# A nanobody interface with a Flavobacteriaceae helix-turn-helix protein

The site posed a problem of mixed chemistry: a binder had to cover exposed leucine, isoleucine and methionine side chains while satisfying the charged groups, hydroxyls and open backbone between them. The target was an HTH cro/C1-type domain-containing protein from an unclassified member of the Flavobacteriaceae, and the binder was a 120-residue nanobody. All structures and effects described here came from a computational model and remain unverified predictions.

Target sequence: MMSIHSRIEYIILQEKLSIAAFERQIGVGRNSLSTSLRKQSAISHEVITKIFEHFPRYSLDWILFGNKNPEDIEIEKLSAEIVSIIKQWRDLGAKNI

Starting nanobody: QVQLQESGGGLVQPGGSLRLSCAASGSISRFFKSGWYRQTPGNQRELVATIISSGITNYADSLKGRFTISRENAENTVYLQMNSLKPEDTAIYYCKYSSISDDDPAREYWGQGTQVTVSS

Co-folded model of the target and the binder:
């Protein structure tokens, strides 16, 4: 089962950041998260909250518990939005013709 | 900075086995995720298997226990054991490493590919 540490590392990878840059963006101490990831030590609720506040596209449920793929819901929403936009363009085009 | 070298491909009869390996060289980074992908001409690369730093594996559904991904502890080397090979497994197999580090932005690395041919 994927650990919370691995899920945080996944976020860092997807955002294409260094660990140091990630720490700065979420507002935690230098090397604090890097040390926790390296040692697989406890991640505080404060740190988890800061991750979600700064990277809300990753669901808190996934960060905490590993439920579903981190981007499944966002991918599904985006696909539905794209389909909706295409339908709107067709409707607008029909009215203008 | 990091180079990946695949090996272990080749020609094999249906039902046979091959073991692919992917060794990383160059600047050492903490690799979060490693995996194998395969590609046939005219198609996109498809996932075969991944392994993350914790040891959790994931496989494409169609492979159903025929393939096993593993990682050496002290080395940056990932293996793909392929058993019960079928002609449809014929492809170029690529390894991919995803790294994170304290000071450098996270990156993905691809190998050059190794040909696997399963012919009757």

Residues are numbered sequentially along each chain, without an antibody numbering scheme. Each candidate was made from, and compared with, the best design up to that point, called the template.

## CDR2 and the middle of CDR3

The binder bearing Ser54Asp was predicted to engage the target more tightly than the starting design did. Ser54, in CDR2, had made no steady contact, whereas the aspartate formed hydrogen bonds with the backbone of target Ser3 and with the side chains of Ser3 and Ser6. A carboxylate reaches farther than a hydroxyl and probably suited this cluster of donors at the start of a helix. This candidate became the template.

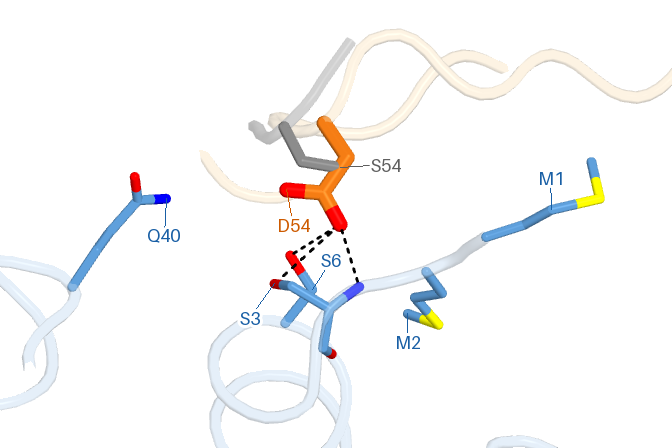
Ser54Asp near target Ser3 and Ser6, with the old side chain in gray, the new one in orange and target residues in blue. In every panel, a dashed line is a polar contact in that particular model; the description keeps to bonds found in a majority of the models.

The Ser99Thr/Asp102Gly mutant was expected to bind far less avidly than the template. In CDR3, Ser99 had only grazed target Leu13, while Asp102 had hydrogen-bonded to Ser34 and to the backbone of Ala20. The mutant could not be placed reliably on the target, and this candidate alone could not apportion the loss.

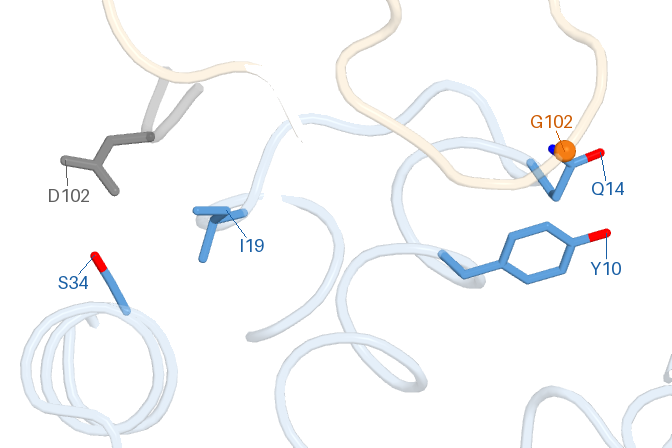
Asp102Gly near target Ile19 and Ser34, with the variant laid onto the template's pose.

Once Thr57Ile was introduced, the modelled interaction persisted essentially unaltered. Neither residue at this CDR2 position made steady contact with the target, and the template was retained.

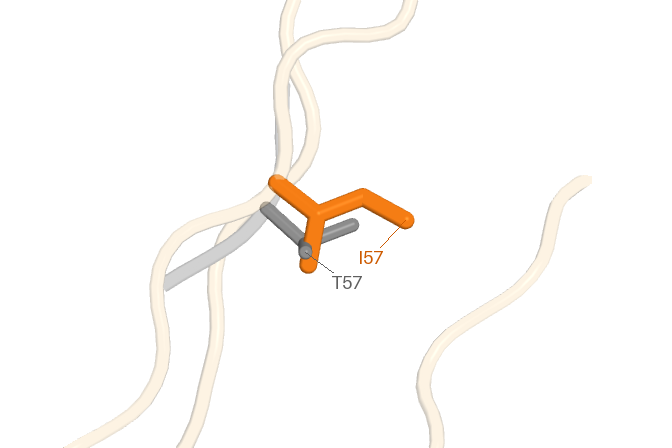
Thr57Ile, with no target residue close enough to be drawn.

The binder bearing Ser53Asp/Ser99Arg was predicted to engage the target much less tightly than the template did. Ser53 had lightly touched target Ser6 and Glu9, as Ser99 had Leu13, and no dependable binding geometry emerged for the mutant. Repulsion between Asp53 and Glu9, or crowding by the long arginine, could each have been responsible.

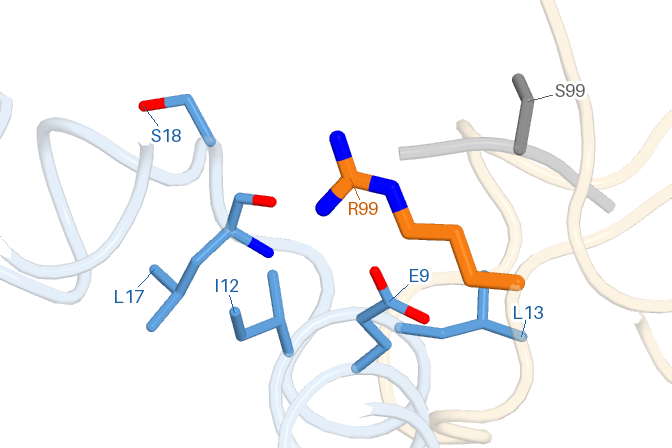
Ser99Arg near target Glu9, Leu13 and Leu17, with the variant laid onto the template's pose.

The Ile56Gly/Thr57Ile mutant was expected to bind about as avidly as the template. Glycine gave up the contact of Ile56 with target Met1, and position 57 again made none, but binder Asp54 now lay against Met2. The Met1 contact therefore seemed dispensable or readily compensated. Neither mutation was carried forward from this candidate.

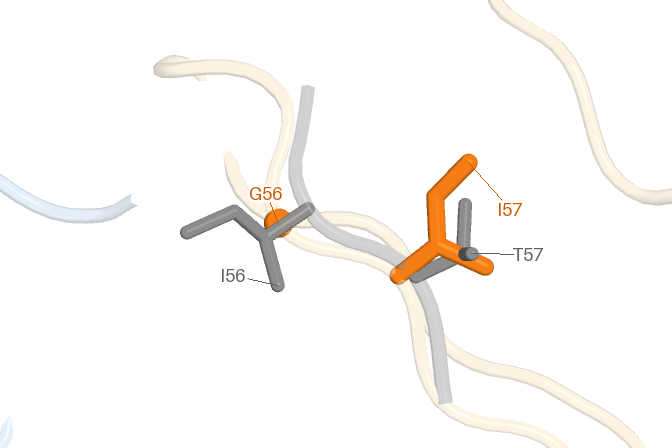
Ile56Gly/Thr57Ile, with the old binder laid onto the new pose and no target residue close enough to be drawn.

## Charged positions across the three loops

Once Arg30Trp/Asp103Ser was introduced, the predicted interaction weakened sharply. Binder Arg30, in CDR1, had sat near the like charge of target Arg38, while binder Asp103 had formed a salt bridge with the target's own Arg30. The mutant's placement was uncertain. Any relief of repulsion may have been outweighed by the loss of that bridge or by the bulk of tryptophan.

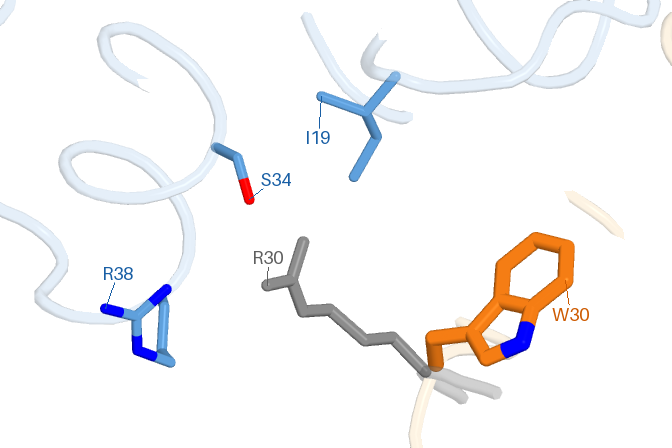
Binder Arg30Trp near target Ile19, Ser34 and Arg38, with the variant laid onto the template's pose.

The binder bearing Lys33Glu/Asp104Ile was predicted to engage the target more tightly than the template did. Position 33, in CDR1, made no steady contact with either charge, and Ile104 brushed target Leu17 and Ser18 just as the aspartate had. Binder Ala106 even lost its contact with Lys16. The contacts thus did not explain the gain, and neither mutation could be credited separately. Both entered the template.

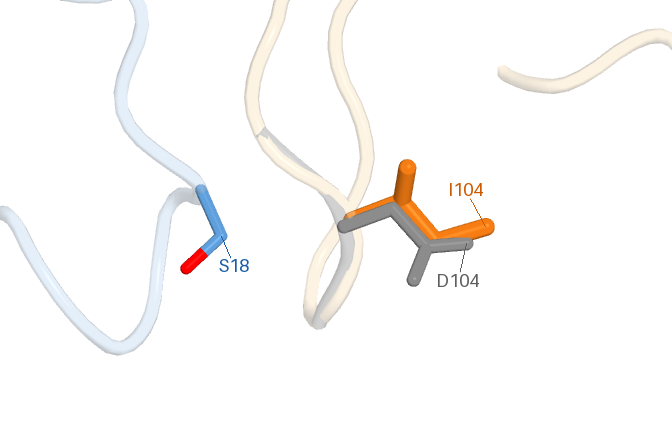
Asp104Ile beside target Ser18.

The Asp54Lys/Ile100Asn mutant was expected to bind far less avidly than this new template, and its position on the target was poorly defined. Asp54 had accepted a hydrogen bond from target Ser6, and Ile100 had rested against Glu9 and Leu13. Lysine cannot serve as such an acceptor, and asparagine offers little nonpolar surface to a leucine, so either mutation or both may have done the damage.

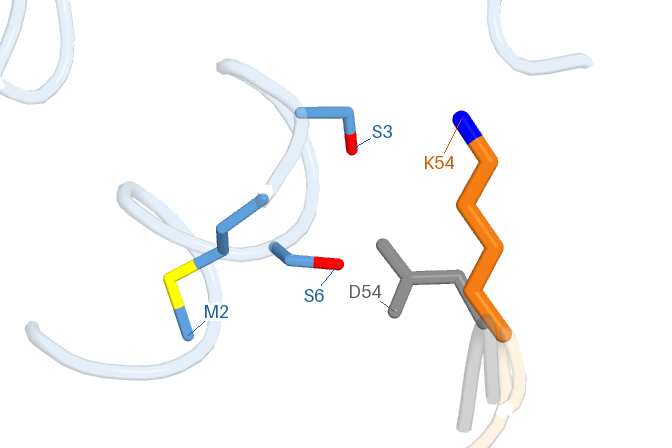
Asp54Lys near target Met2, Ser3 and Ser6, with the variant laid onto the template's pose.

Once Asp102Gly was introduced by itself, the computed interaction weakened greatly. Glycine preserved the backbone hydrogen bonds to target Ile19 and Ala20, and binder Ile100 gained a contact with Ile19. However, the hydrogen bond to Ser34 disappeared, as did the neighbouring salt bridge between binder Asp103 and target Arg30. A side chain at position 102 apparently helped to secure this stretch, perhaps both by hydrogen bonding and by restraining a loop that glycine left flexible.

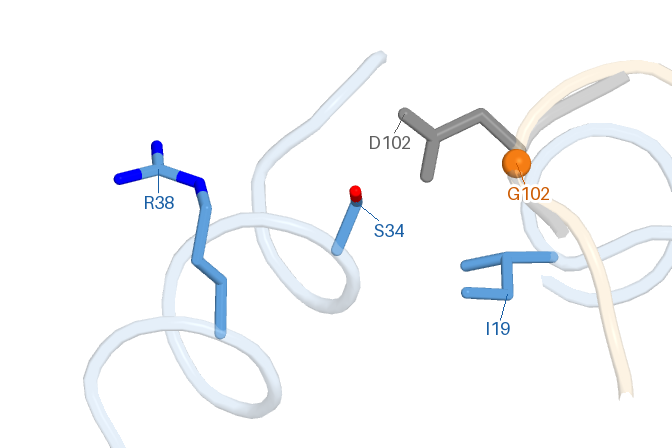
Asp102Gly near target Ile19, Ser34 and Arg38.

The binder bearing Asp103Ala/Ile104Pro was predicted to engage the target much less tightly than the template did, and no trustworthy arrangement of the complex was obtained. Alanine could not maintain the salt bridge to target Arg30. Proline replaced a residue that only skimmed Leu17 and Ser18, but its ring may have distorted the loop, so the two effects could not be separated.

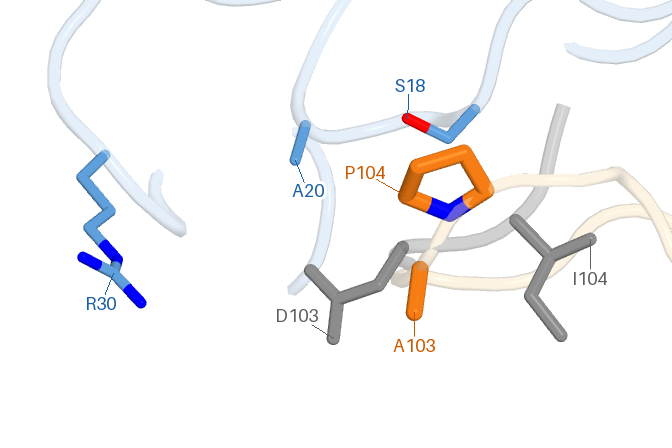
Asp103Ala/Ile104Pro near target Ser18, Ala20 and Arg30.

## The surface around target Leu13 and Ile19

The Ala106Val mutant was expected to bind less avidly than the template. Ala106 had lain against target Leu13 while forming a backbone hydrogen bond with Leu17. Valine touched Leu13 and Lys16 but lost that bond, and the binder shifted, with its Phe31 taking over from Phe32 against target Ser6, Glu9 and Tyr10. The branched side chain was probably too large to let the two backbones approach closely.

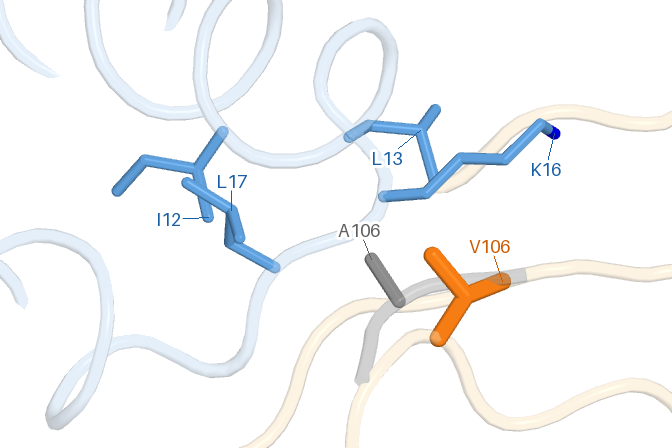
Ala106Val near target Leu13, Lys16 and Leu17.

Once Arg107Ala was introduced, the predicted interaction remained much the same. Both residues made only marginal contact with target Leu13, and binder Ala106 regained its contact with Lys16. The arginine seemed to contribute little, and the template stayed as it was.

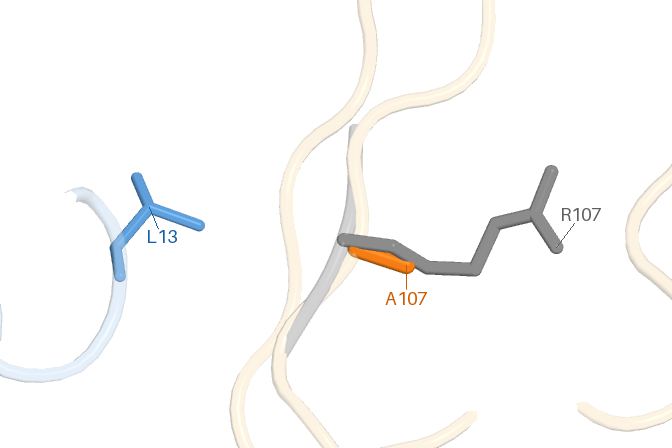
Arg107Ala beside target Leu13.

The binder bearing Ser101Leu was predicted to engage the target far less tightly than the template did. Ser101 had formed a backbone hydrogen bond with target Ile19, whereas the mutant could not be positioned with confidence. Although leucine has the same backbone groups, its bulk may not have fitted where the two chains ran so close together.

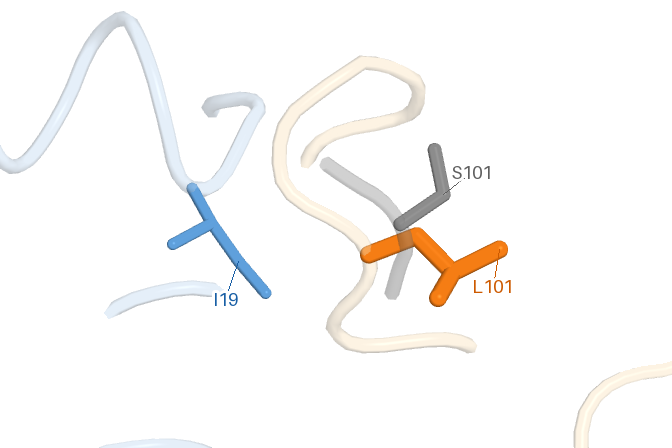
Ser101Leu beside target Ile19, with the variant laid onto the template's pose.

The Thr57Ile/Ser98His mutant was expected to bind more avidly than the template. Ile57 still made no steady contact, and His98 lay against target Leu13 as the serine had. Elsewhere in CDR3, Ile100 gained a contact with target Ile19, and Pro105 with Leu17. The larger ring may have settled the loop onto this nonpolar surface. That reading agreed with the neutrality of Thr57Ile on an earlier template, although Ser98His was never examined alone. Both mutations were carried forward.

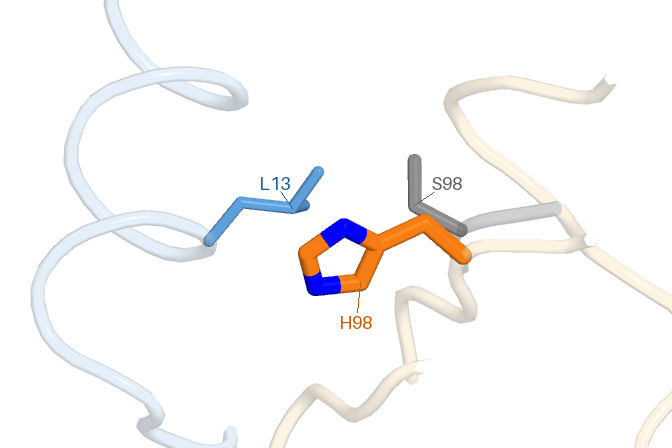
Ser98His beside target Leu13.

Once Phe32Val was introduced, the modelled interaction weakened severely. Phe32, in CDR1, had spanned target Ser6, Glu9, Tyr10 and Leu13 along one face of a helix. Valine kept Glu9 and Leu13 but no longer reached Ser6 or Tyr10, and a renewed contact between binder Ala106 and target Lys16 did not compensate. The breadth of the aromatic ring appeared to matter, beyond its hydrophobicity.

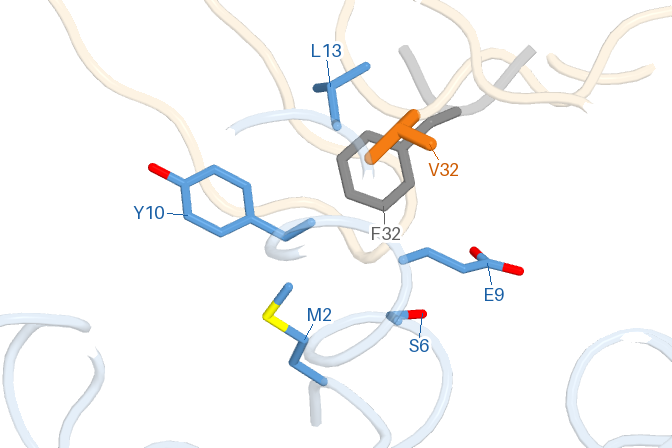
Phe32Val near target Ser6, Glu9, Tyr10 and Leu13.

The binder bearing Asp102Lys was predicted to engage the target about as tightly as the template did. Lysine kept the backbone hydrogen bonds to target Ile19 and Ala20 and exchanged the bond to Ser34 for one to Asn31. Set beside the glycine result, this suggested that the position needed a side chain, plausibly one able to hydrogen-bond, but not a negative charge. The template was retained.

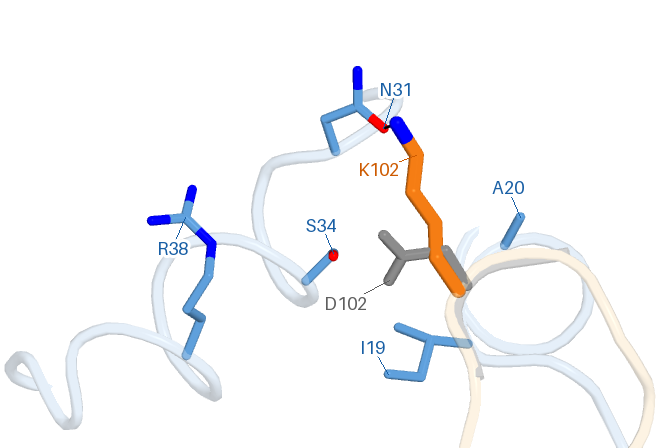
Asp102Lys near target Ile19, Ala20, Asn31 and Ser34.

## The interface as a whole

The best design carried Lys33Glu/Ser54Asp/Thr57Ile/Ser98His/Asp104Ile. It was predicted to bind far better than the starting nanobody, and its interface was modelled with confidence.

Final nanobody: QVQLQESGGGLVQPGGSLRLSCAASGSISRFFESGWYRQTPGNQRELVATIISDGIINYADSLKGRFTISRENAENTVYLQMNSLKPEDTAIYYCKYHSISDDIPAREYWGQGTQVTVSS

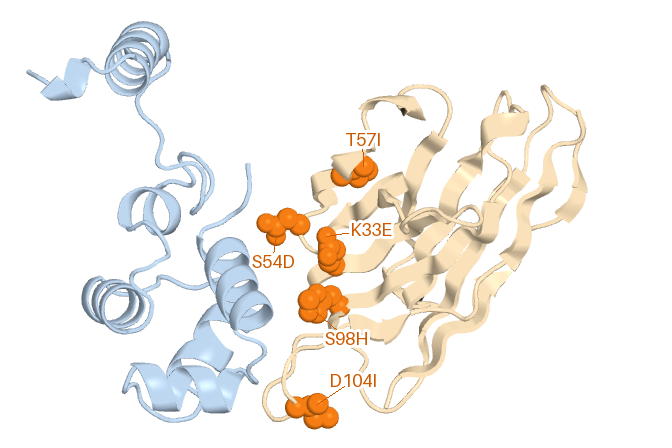
The whole final complex, with the target in pale blue, the binder in pale orange and the side chains that differ from the start as orange spheres.

The predictions favored a binder that covered the nonpolar surface around target Leu13 and anchored itself with hydrogen bonds on either side. The covering came from a broad aromatic side chain at binder position 32, supported by His98, Ile100, Pro105 and Ala106. One anchor was an acceptor at position 54, facing target Ser3 and Ser6. The other was the pairing of the CDR3 backbone with target Leu17, Ile19 and Ala20, which was best served by small residues at 101 and 106 and a polar side chain of either charge at 102.

Binder Arg30, which paired with target Glu9 in the final model, and Asp103, which reached target Arg30 in earlier templates, seemed prudent to keep, although neither was mutated alone. Positions 56, 57 and 107 appeared tolerant. The predictions argued against shrinking Phe32, adding bulk at 101 or 106, and placing glycine at 102.